# Editing an antibody Fv against YoaO

The target is the uncharacterized protein YoaO from Bacillus subtilis: KYEGSGKSGLWMSNLEKSDKTSIGPNYFLNLYWQGSKKEEKWTVVERITLYVDGEKYQDDNVDEYDLSEYTGDEMPGGGRMEDHISTFDYMPEDEVIGHDVLVKVEWRTGQKKQTEAIKLHKKPWYKK

The starting Fv, with each chain numbered sequentially: VH: QVQLQESGPGLVKPSQTLSLTCSFSGFLFDSNTIELGWIRQPSGKGLEWLAYINVKNQKRYNPSLKSRLTISKDTSKNQVSLKITSVTAADTAVYFCARTEAGVFVYWGQGTLVTVSS VL: DIQMTQSTSSLSASVGDRVTITCRASQRISNRLAWYQQKPGKAVKLLIYYASSLFSGVPSRFSGSGSGTDYTLTISSLQQEDFATYFCQQGYSTPLTFGQGTKLEIK

Predicted structure:
């Protein structure tokens, strides 16, 4: 139930508990674009870094995420294209829940490079 | 029980495109945290991860090969496919399909040999 | 890229021996280390994940240990069926990478 938004209004992020795993319970990170659809087409995430309690926990800097591929459209052959980025797919509950979690996103829109940090906050538990 | 079965051409000529298909059963491919992907092993050599894809089409590629790789899926057929363009003798290997969870290759297929020969 | 090194390419041992296979990562990998067994003609099997967790159905004679950059697979009493090649693999970041393998031969 950790979630947060970047101050720019361009990103939202949360931790989601993994289901259907053979190697025990874990969490993964979701990252959602919140800007315009026009900019989304030209936006590429270059790096995502996760910090827990001020220390670097995981770093996703090998592949770029081209947001034009995250449309959520139905695909030929069944299923849907992903409508958001998911990464860092093994985080044991005791390593992240109850800790300070911060997500740093580095991206470009067209040729303009940008960086932002998103603090994730525990959502009050009163409605699901 | 989880089963993965690779299917490939056996023999491919240099400069052509190598196409591989993995058919899976024994589980639902419906979670973002399960990936299906490919590893290869040249004869007498180590293992090299190539790519994986999740149910929502999020893809990761080995950057050393990314320009030549395309991974795709057909959820209605329970299949994941890999294409490697412009093959050379260096692409001769046994190719494995695997189910990946949290960076761990939990279940593997038996592998299929692909030979690149003129 | 994170390089995984298994300094020993082959080992010979007898049934009943305690066998130790080592693996070193080129950087810290936060215990995201798995061990696999590969036998000729058979599918690769996961043995250990997250450095020390035994995968379901794997005999208890297999154990994993280590942290940081240095990791170890131990077979406490070698059995005839344990002759195989053993690979370590880091799951910390892509590209996911494997050690070169250690072939275990039984006399």
């Amino acid at each position: 139930k950790y979630e947060g938004s970047g101050k720019s209004g361009l990103w939202m992020s949360n931790l989601e508990k993994s289901d259907k795993t053979s190697i025990g319970p874990n969490y993964f990170l979701n990252l959602y674009w919140q800007g315009s659809k026009k900019e989304e087409k030209w936006t590429v995430v270059e790096r995502i870094t996760l910090y827990v309690d001020g220390e670097k926990y995981q770093d996703d800097n090998v592949d770029e995420y081209d947001l034009s591929e995250y449309t959520g459209d139905e695909m030929p052959g069944g299923g849907r294209m992903e409508d958001h980025i998911s990464t860092f797919d093994y985080m044991p509950e005791d390593e992240v829940i109850g800790h300070d979690v911060l997500v740093k996103v580095e991206w470009r829109t067209g040729q303009k490079k940008q960086t932002e940090a998103i603090k994730l906050h525990k959502k009050p538990w009163y409605k699901k | 029980q989880v089963q993965l079965q690779e299917s490939g051409p056996g023999l491919v000529k240099p400069s052509q495109t190598l196409s591989l298909t993995c058919s899976f059963s024994g589980f639902l491919f419906d979670s973002n945290t399960i990936e299906l992907g490919w590893i290869r092993q040249p004869s007498g050599k180590g293992l090299e991860w190539l790519a994986y894809i999740n149910v929502k089409n999020q893809k990761r590629y080995n950057p050393s090969l990314k320009s030549r790789l395309t991974i795709s899926k057909d959820t209605s057929k329970n299949q994941v496919s890999l294409k490697i363009t412009s093959v050379t003798a260096a692409d001769t290997a046994v190719y494995f399909c695997a189910r990946t969870e949290a960076g761990v290759f939990v279940y593997w297929g038996q592998g299929t040999l692909v030979t690149v020969s003129s | 890229d994170i390089q995984m090194t298994q300094s020993t390419s082959s080992l010979s041992a007898s049934v009943g021996d305690r066998v130790t296979i080592t693996c070193r990562a080129s950087q810290r990998i936060s215990n995201r280390l798995a061990w696999y067994q590969q036998k000729p003609g058979k599918a690769v099997k996961l043995l250990i994940y997250y450095a020390s967790s035994l995968f379901s159905g794997v005999p208890s004679r297999f154990s994993g240990s280590g942290s940081g950059t240095d990791y170890t697979l131990t077979i406490s009493s070698l059995q005839q069926e344990d002759f195989a090649t053993y690979f370590c693999q880091q799951g910390y970041s892509t590209p996911l990478t494997f050690g070169q393998g250690t072939k275990l031969e039984i006399k």

All structures and binding outcomes here are computed predictions, not laboratory measurements.

## Trial 1: VH R60->I and VH E101->N

Once VH R60->I and E101->N are introduced, the Fv becomes a weaker predicted binder. The edits remove a charge each from CDR-H2 and CDR-H3. Neither version can be placed reliably on the target, so contacts offer no explanation. The starting design stays.

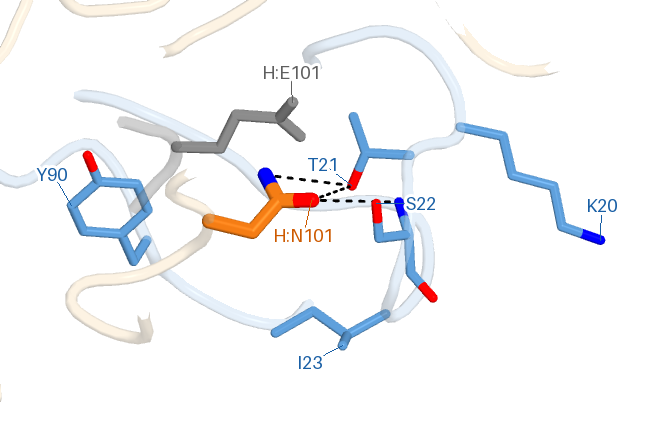
VH E101->N near target T21, S22 and I23, with the old side chain gray, the new one orange and target residues blue. The close-ups each come from a single predicted structure, whose polar contacts are dashed; the description keeps to bonds found in a majority of the models.

## Trial 2: VH T33->V and VL T94->S

Carrying VH T33->V and VL T94->S, the Fv outperforms the starting design in predicted binding. A defined pose appears: VH V33 in CDR-H1 rests against target S18, T21 and F28, and VL S94 in CDR-L3 meets target V62. Replacing threonine's hydroxyl with valine's methyl may suit the ring of target F28, but neither edit is tested alone. Both are carried forward.

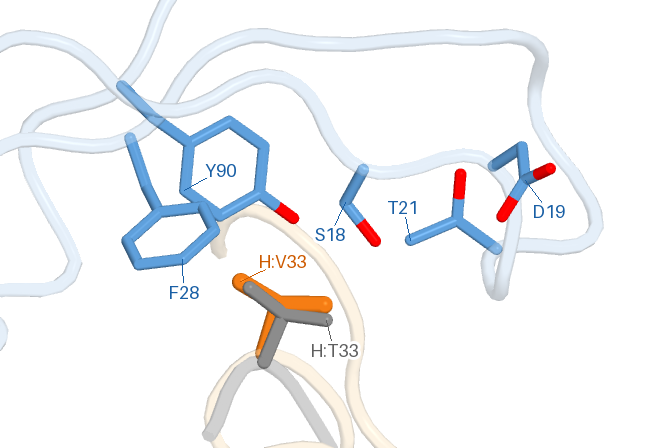
VH T33->V beside target S18, T21 and F28.

## Trial 3: VH E35->A and VL S94->Y

According to the model, VH E35->A with VL S94->Y likely has no effect on binding. Neither residue at VH 35, in CDR-H1, holds a steady target contact, and the tyrosine meets target V62 as serine does. Elsewhere, VH R60 gains a salt bridge to target D63 while CDR-H1 loses some packing. Neither edit is kept.

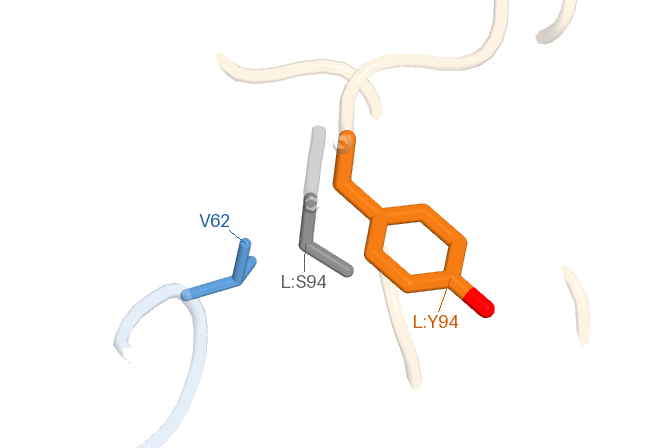
VL S94->Y beside target V62.

## Trial 4: VH N57->D and VL S94->Y

With VH N57->D and VL S94->Y in place, predicted binding weakens. Beforehand, VH N57 in CDR-H2 lies against target M75 and VL S94 against target V62; afterwards, the pose is uncertain. A charge beside methionine may be unfavorable, though the pair cannot establish that. Both edits are dropped.

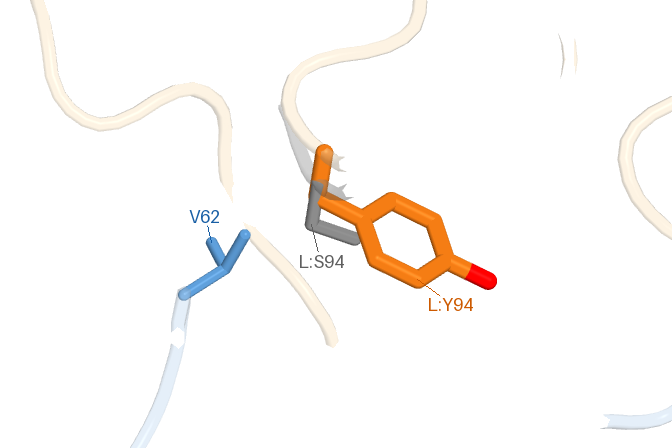
VL S94->Y with target V62.

## Trial 5: VH V33->Q and VH E35->V

The Fv carrying VH V33->Q and E35->V underperforms the best design so far in modelled binding. It no longer has a reliable pose. Long, polar glutamine may fit poorly where valine meets target S18, T21 and F28, but the edit at VH 35 could also contribute. Neither is kept.

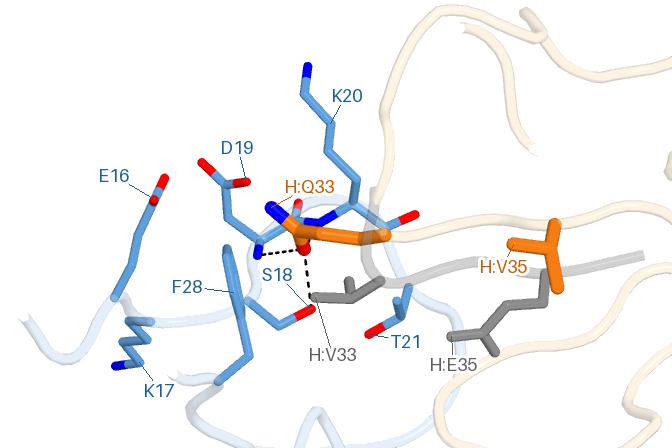
VH V33->Q and E35->V near target S18, T21 and F28.

## Trial 6: VH G103->R

The model says VH G103->R likely enhances binding. Glycine at this CDR-H3 position only grazes target Y90. Arginine reaches an acidic stretch of strand, packing against target D60, forming a salt bridge with it and hydrogen bonding to the backbone of target D59. Its length and positive charge plausibly explain the gain, and the edit is carried forward.

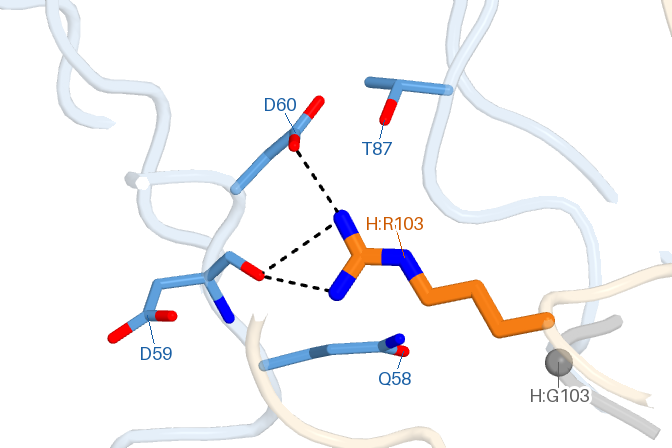
VH G103->R beside target Q58, D59 and D60.

## Trial 7: VL R32->L and VL S94->Y

Once VL R32->L and S94->Y are introduced, the Fv becomes a far tighter predicted binder. In CDR-L1, VL R32 hydrogen bonds to target Y57, Q58 and the Y90 backbone, and forms a salt bridge with target E95. Leucine gives these up and simply packs against target Y57 and Q58. VL Y94 keeps the contact with target V62, adds target D60 and bonds through its backbone to target N61.

Meanwhile, VH N32, V33 and E35 gain contacts with target Y90. Polar bonds must repay the cost of shedding water, so a compact nonpolar side chain may serve better at VL 32, though this trial cannot divide the credit. Both edits are carried forward.

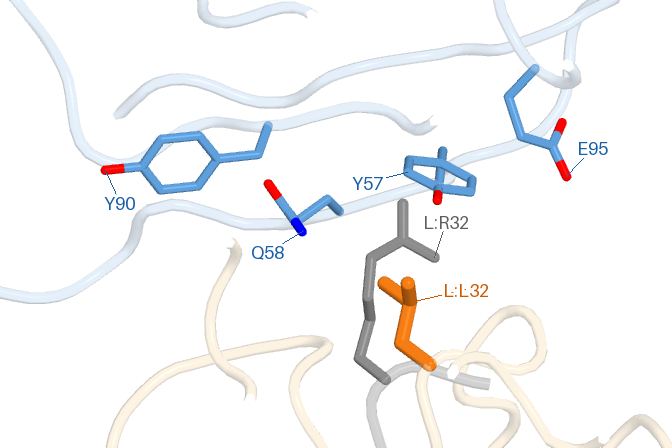
VL R32->L among target Y57, Q58, Y90 and E95.

## Trial 8: VH S31->T and VH E35->A

Carrying VH S31->T and E35->A, the Fv matches the best design so far in predicted binding. In CDR-H1, threonine lies against target K20 just as serine does. Alanine loses glutamate's hydrogen bond to target Y90 and most of its contact with target F88, perhaps offset by new CDR-H2 contacts. Neither edit is kept.

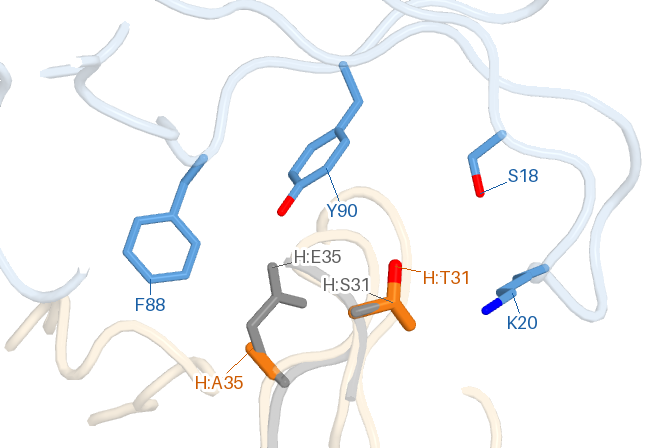
VH S31->T and E35->A near target K20, F88 and Y90.

## Trial 9: VL Y94->T

By the model's account, VL Y94->T likely leaves binding unchanged. Threonine trades tyrosine's packing against target D60 and V62 for hydrogen bonds to target D60 and the N61 backbone. The ring therefore seems dispensable, but with no gain, tyrosine stays.

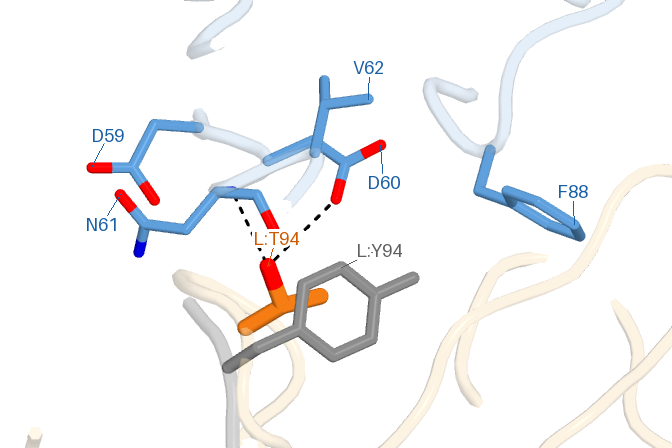
VL Y94->T beside target D60, N61 and V62.

## Trial 10: VH Y107->Q and VL L32->V

With VH Y107->Q and VL L32->V introduced, the Fv becomes a far weaker predicted binder. VH Y107 in CDR-H3 touches and hydrogen bonds to target S22, whereas glutamine makes no lasting contact. Valine, shorter than leucine, loses target Q58 and scarcely reaches target Y57. Either loss could matter, and both edits are dropped.

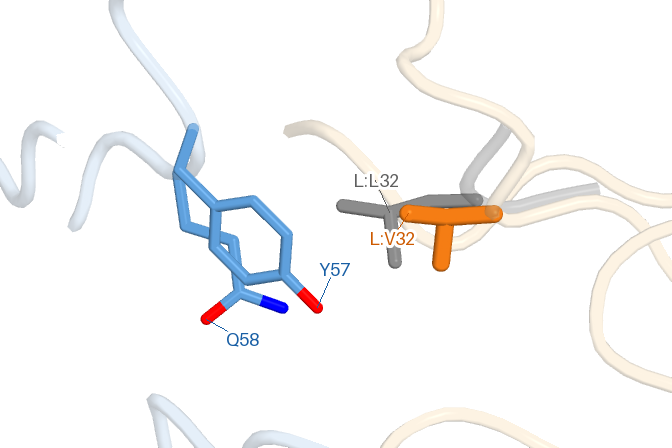
VL L32->V beside target Y57 and Q58.

## Trial 11: VH R103->K and VH Y107->S

The variant with VH R103->K and Y107->S falls below the best design so far in computed binding. In that design, VH R103 now forms its salt bridge with target D89, lies against target Q58 and bonds to the backbones of target D59 and F88. Lysine keeps only the links to target D89 and F88, perhaps because it lacks arginine's broad, branched tip. Serine also loses target S22, so the cause is not isolated. Neither edit is kept.

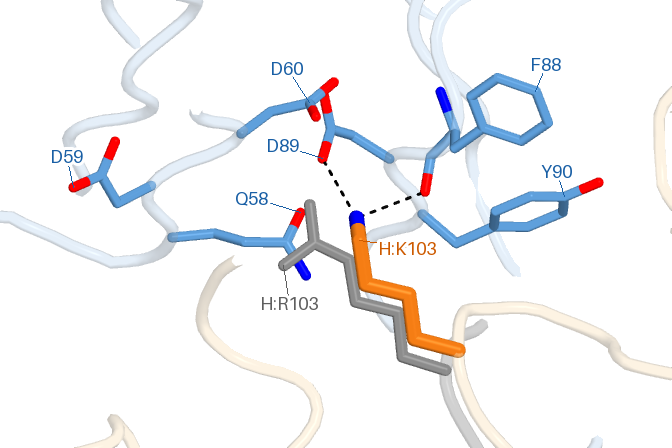
VH R103->K among target Q58, D59, F88 and D89.

## Trial 12: VL Y49->V

The model suggests VL Y49->V has no effect on binding. Both side chains at this framework position touch target I23, so a smaller hydrophobic group appears sufficient. Tyrosine stays.

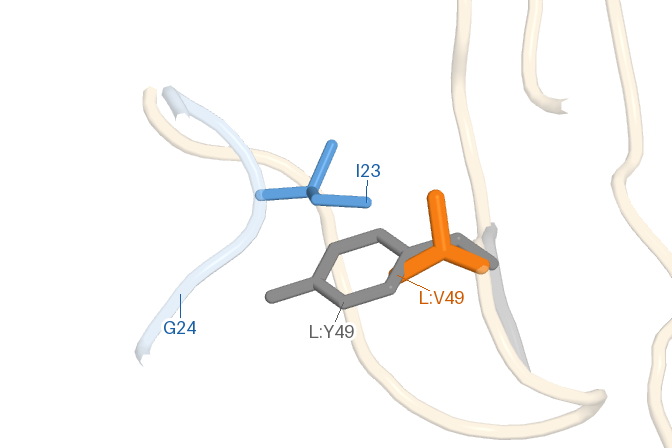
VL Y49->V beside target I23 and G24.

## Trial 13: VH Y107->N

Once VH Y107->N is introduced, predicted binding is neither tighter nor weaker. Asparagine loses tyrosine's packing and hydrogen bond with target S22, apparently at little cost. This points toward VL L32->V and VH R103->K as the likelier problems in trials 10 and 11, although those trials put different residues at VH 107. The edit is not kept.

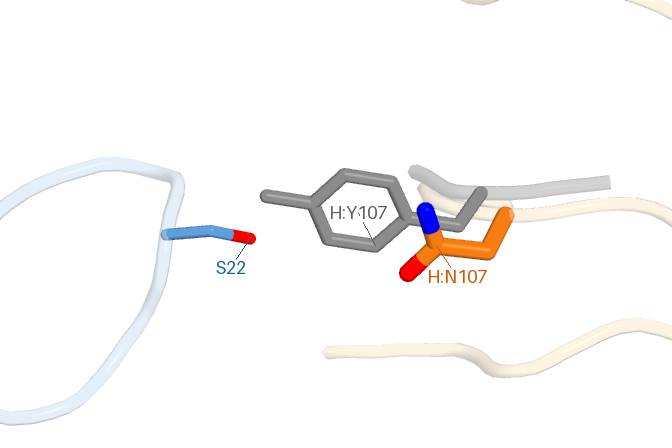
VH Y107->N beside target S22.

## Trial 14: VH E35->A

Carrying VH E35->A alone, the Fv matches the best design so far in modelled binding. The hydrogen bond to target Y90 disappears and contact with target F88 fades, so neither seems essential, in agreement with trial 8. Glutamate stays.

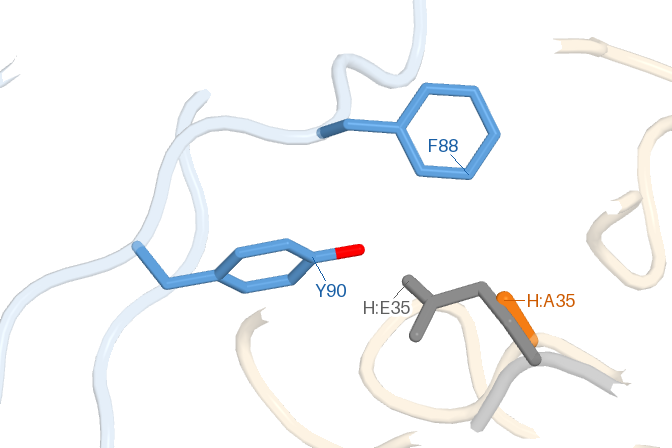
VH E35->A beside target F88 and Y90.

## Trial 15: VH E35->A and VL Y94->S

From what the model says, VH E35->A with VL Y94->S likely leaves binding unchanged. Alanine touches target F88 without bonding to target Y90, and serine only brushes target D59, D60 and N61. Since this variant fares like trial 14 without tyrosine's packing, the large gain in trial 7 probably owes most to VL R32->L. Neither new edit is kept.

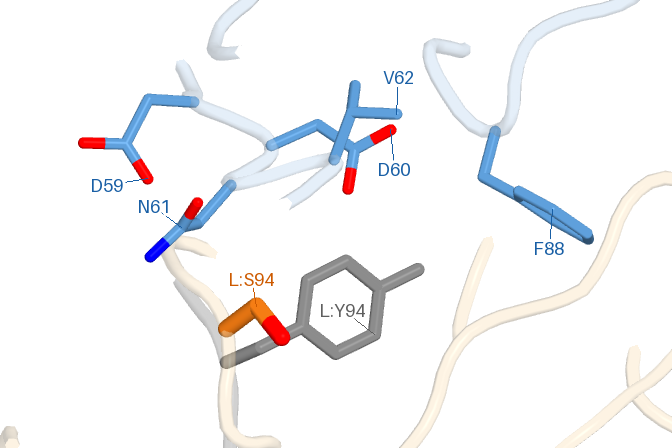
VL Y94->S near target D59, D60, N61 and V62.

## Trial 16: VH E35->F and VH K56->W

With VH E35->F and K56->W in place, the Fv becomes a weaker predicted binder. Phenylalanine touches target F88 and Y90 but lacks glutamate's hydrogen bond. In CDR-H2, tryptophan replaces lysine's bond to target H84 with packing against target D73, M75, M81 and S86. VH Y52 and N54 lose contact with target F88, suggesting that the added bulk disturbs the existing fit. Both edits are dropped.

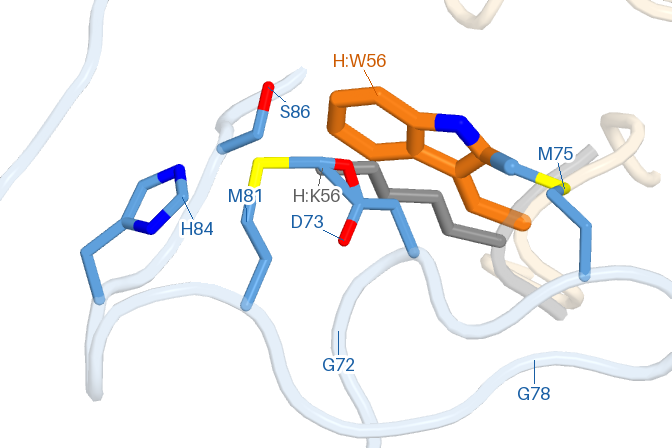
VH K56->W among target D73, M75, M81, H84 and S86.

## Trial 17: VH S31->T and VH R103->G

The Fv bearing VH S31->T and R103->G underperforms the best design so far in predicted binding. Threonine preserves the contact with target K20, but glycine loses arginine's links to target Q58, D59, F88 and D89. Given trials 6 and 8, removing arginine is the likelier cause. Neither edit is kept.

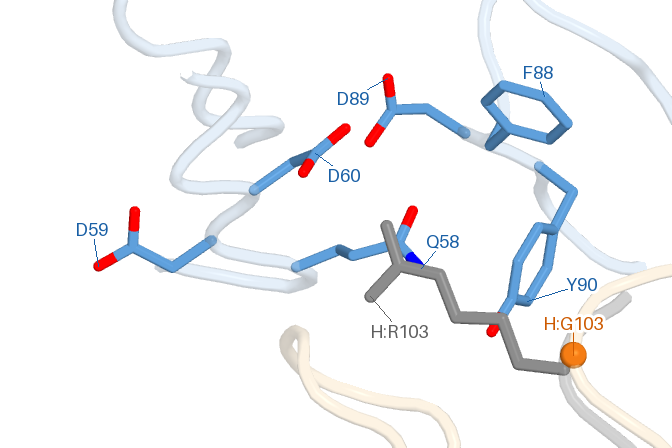
VH R103->G near target Q58, D59, F88, D89 and Y90.

## Trial 18: VH V33->T and VL Y94->T

The model indicates that VH V33->T with VL Y94->T likely has no effect on binding. VH T33 retains target T21 and F28 but loses target S18 and Y90, while VL T94 keeps packing against target D60 and V62 and adds hydrogen bonds there. Both are the starting residues, so the changes that help in trial 2 seem unnecessary once VH R103 and VL L32 are present. The best design so far stays.

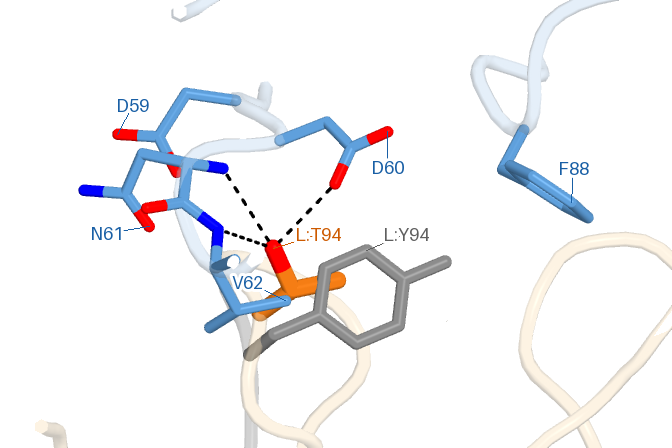
VL Y94->T with target D60, N61 and V62.

## Trial 19: VH E101->S and VH A102->L

Once VH E101->S and A102->L are introduced, the Fv becomes a far weaker predicted binder. Serine still touches target T21 but loses glutamate's hydrogen bonds to the side chain and backbone of target S22. Leucine extends alanine's contact with target Y90 to target T21, I23 and N26, while VL Y50 loses its bond to target N26. Lost bonds, crowding or both may be responsible. Both edits are dropped.

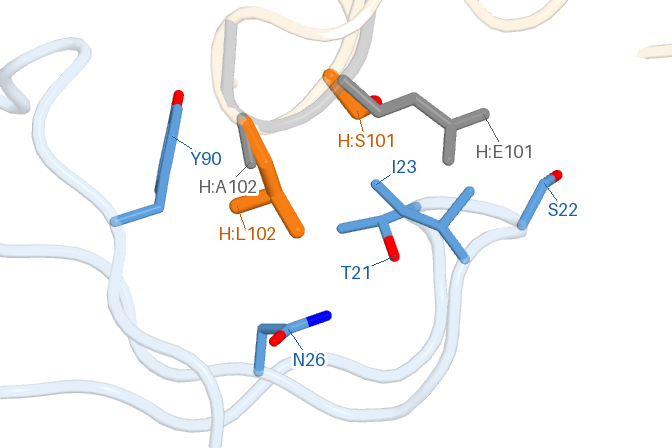
VH A102->L and E101->S among target T21, S22, I23, N26 and Y90.

## The final design

The overall best is the design from trial 7, which differs from the start by VH T33->V, VH G103->R, VL R32->L and VL T94->Y. It has a confidently modelled interface and is predicted to bind far better than the start.

Its sequence: VH: QVQLQESGPGLVKPSQTLSLTCSFSGFLFDSNVIELGWIRQPSGKGLEWLAYINVKNQKRYNPSLKSRLTISKDTSKNQVSLKITSVTAADTAVYFCARTEARVFVYWGQGTLVTVSS VL: DIQMTQSTSSLSASVGDRVTITCRASQRISNLLAWYQQKPGKAVKLLIYYASSLFSGVPSRFSGSGSGTDYTLTISSLQQEDFATYFCQQGYSYPLTFGQGTKLEIK

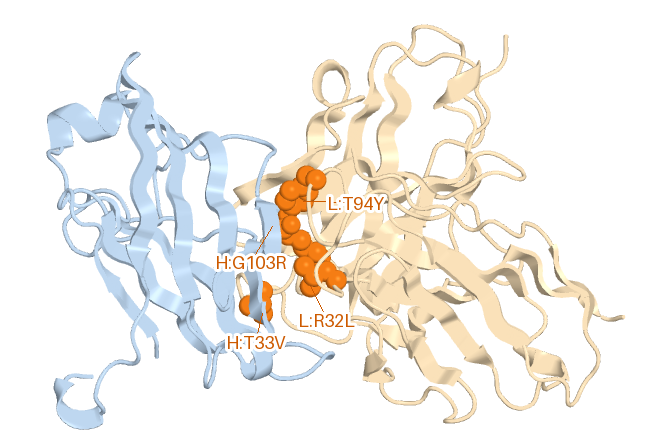
The final complex, with the target pale blue, the Fv pale orange and the side chains that differ from the start as orange spheres.

## What this target wants from a binder

The predictions most clearly favor arginine at VH 103, where it can reach both acidic side chains and backbone groups on the target strands around D59 and D89. They also favor leucine at VL 32, against target Y57 and Q58. Variants with lysine or glycine at VH 103, or arginine or valine at VL 32, fare worse, though mostly in paired edits.

Around these positions, CDR-H1 meets target K20, F28 and Y90, CDR-H2 gathers around target F88, and VH V104 with VL Y49, Y50 and F55 covers target I23. The predictions favor keeping VH E101, which bonds to target S22, together with the small VH A102.

There is more freedom elsewhere. In the final background, the model tolerates serine or threonine at VH 31, valine or threonine at VH 33, alanine at VH 35, asparagine at VH 107, valine at VL 49, and tyrosine, threonine or serine at VL 94. It disfavors the bulky pair VH F35 and W56, and strongly disfavors VH S101 with L102. Earlier variants carrying VH D57, or VH Q33 with V35, lose their defined pose. Overall, the predictions favor side chains that add contact while leaving their neighbors' fit intact.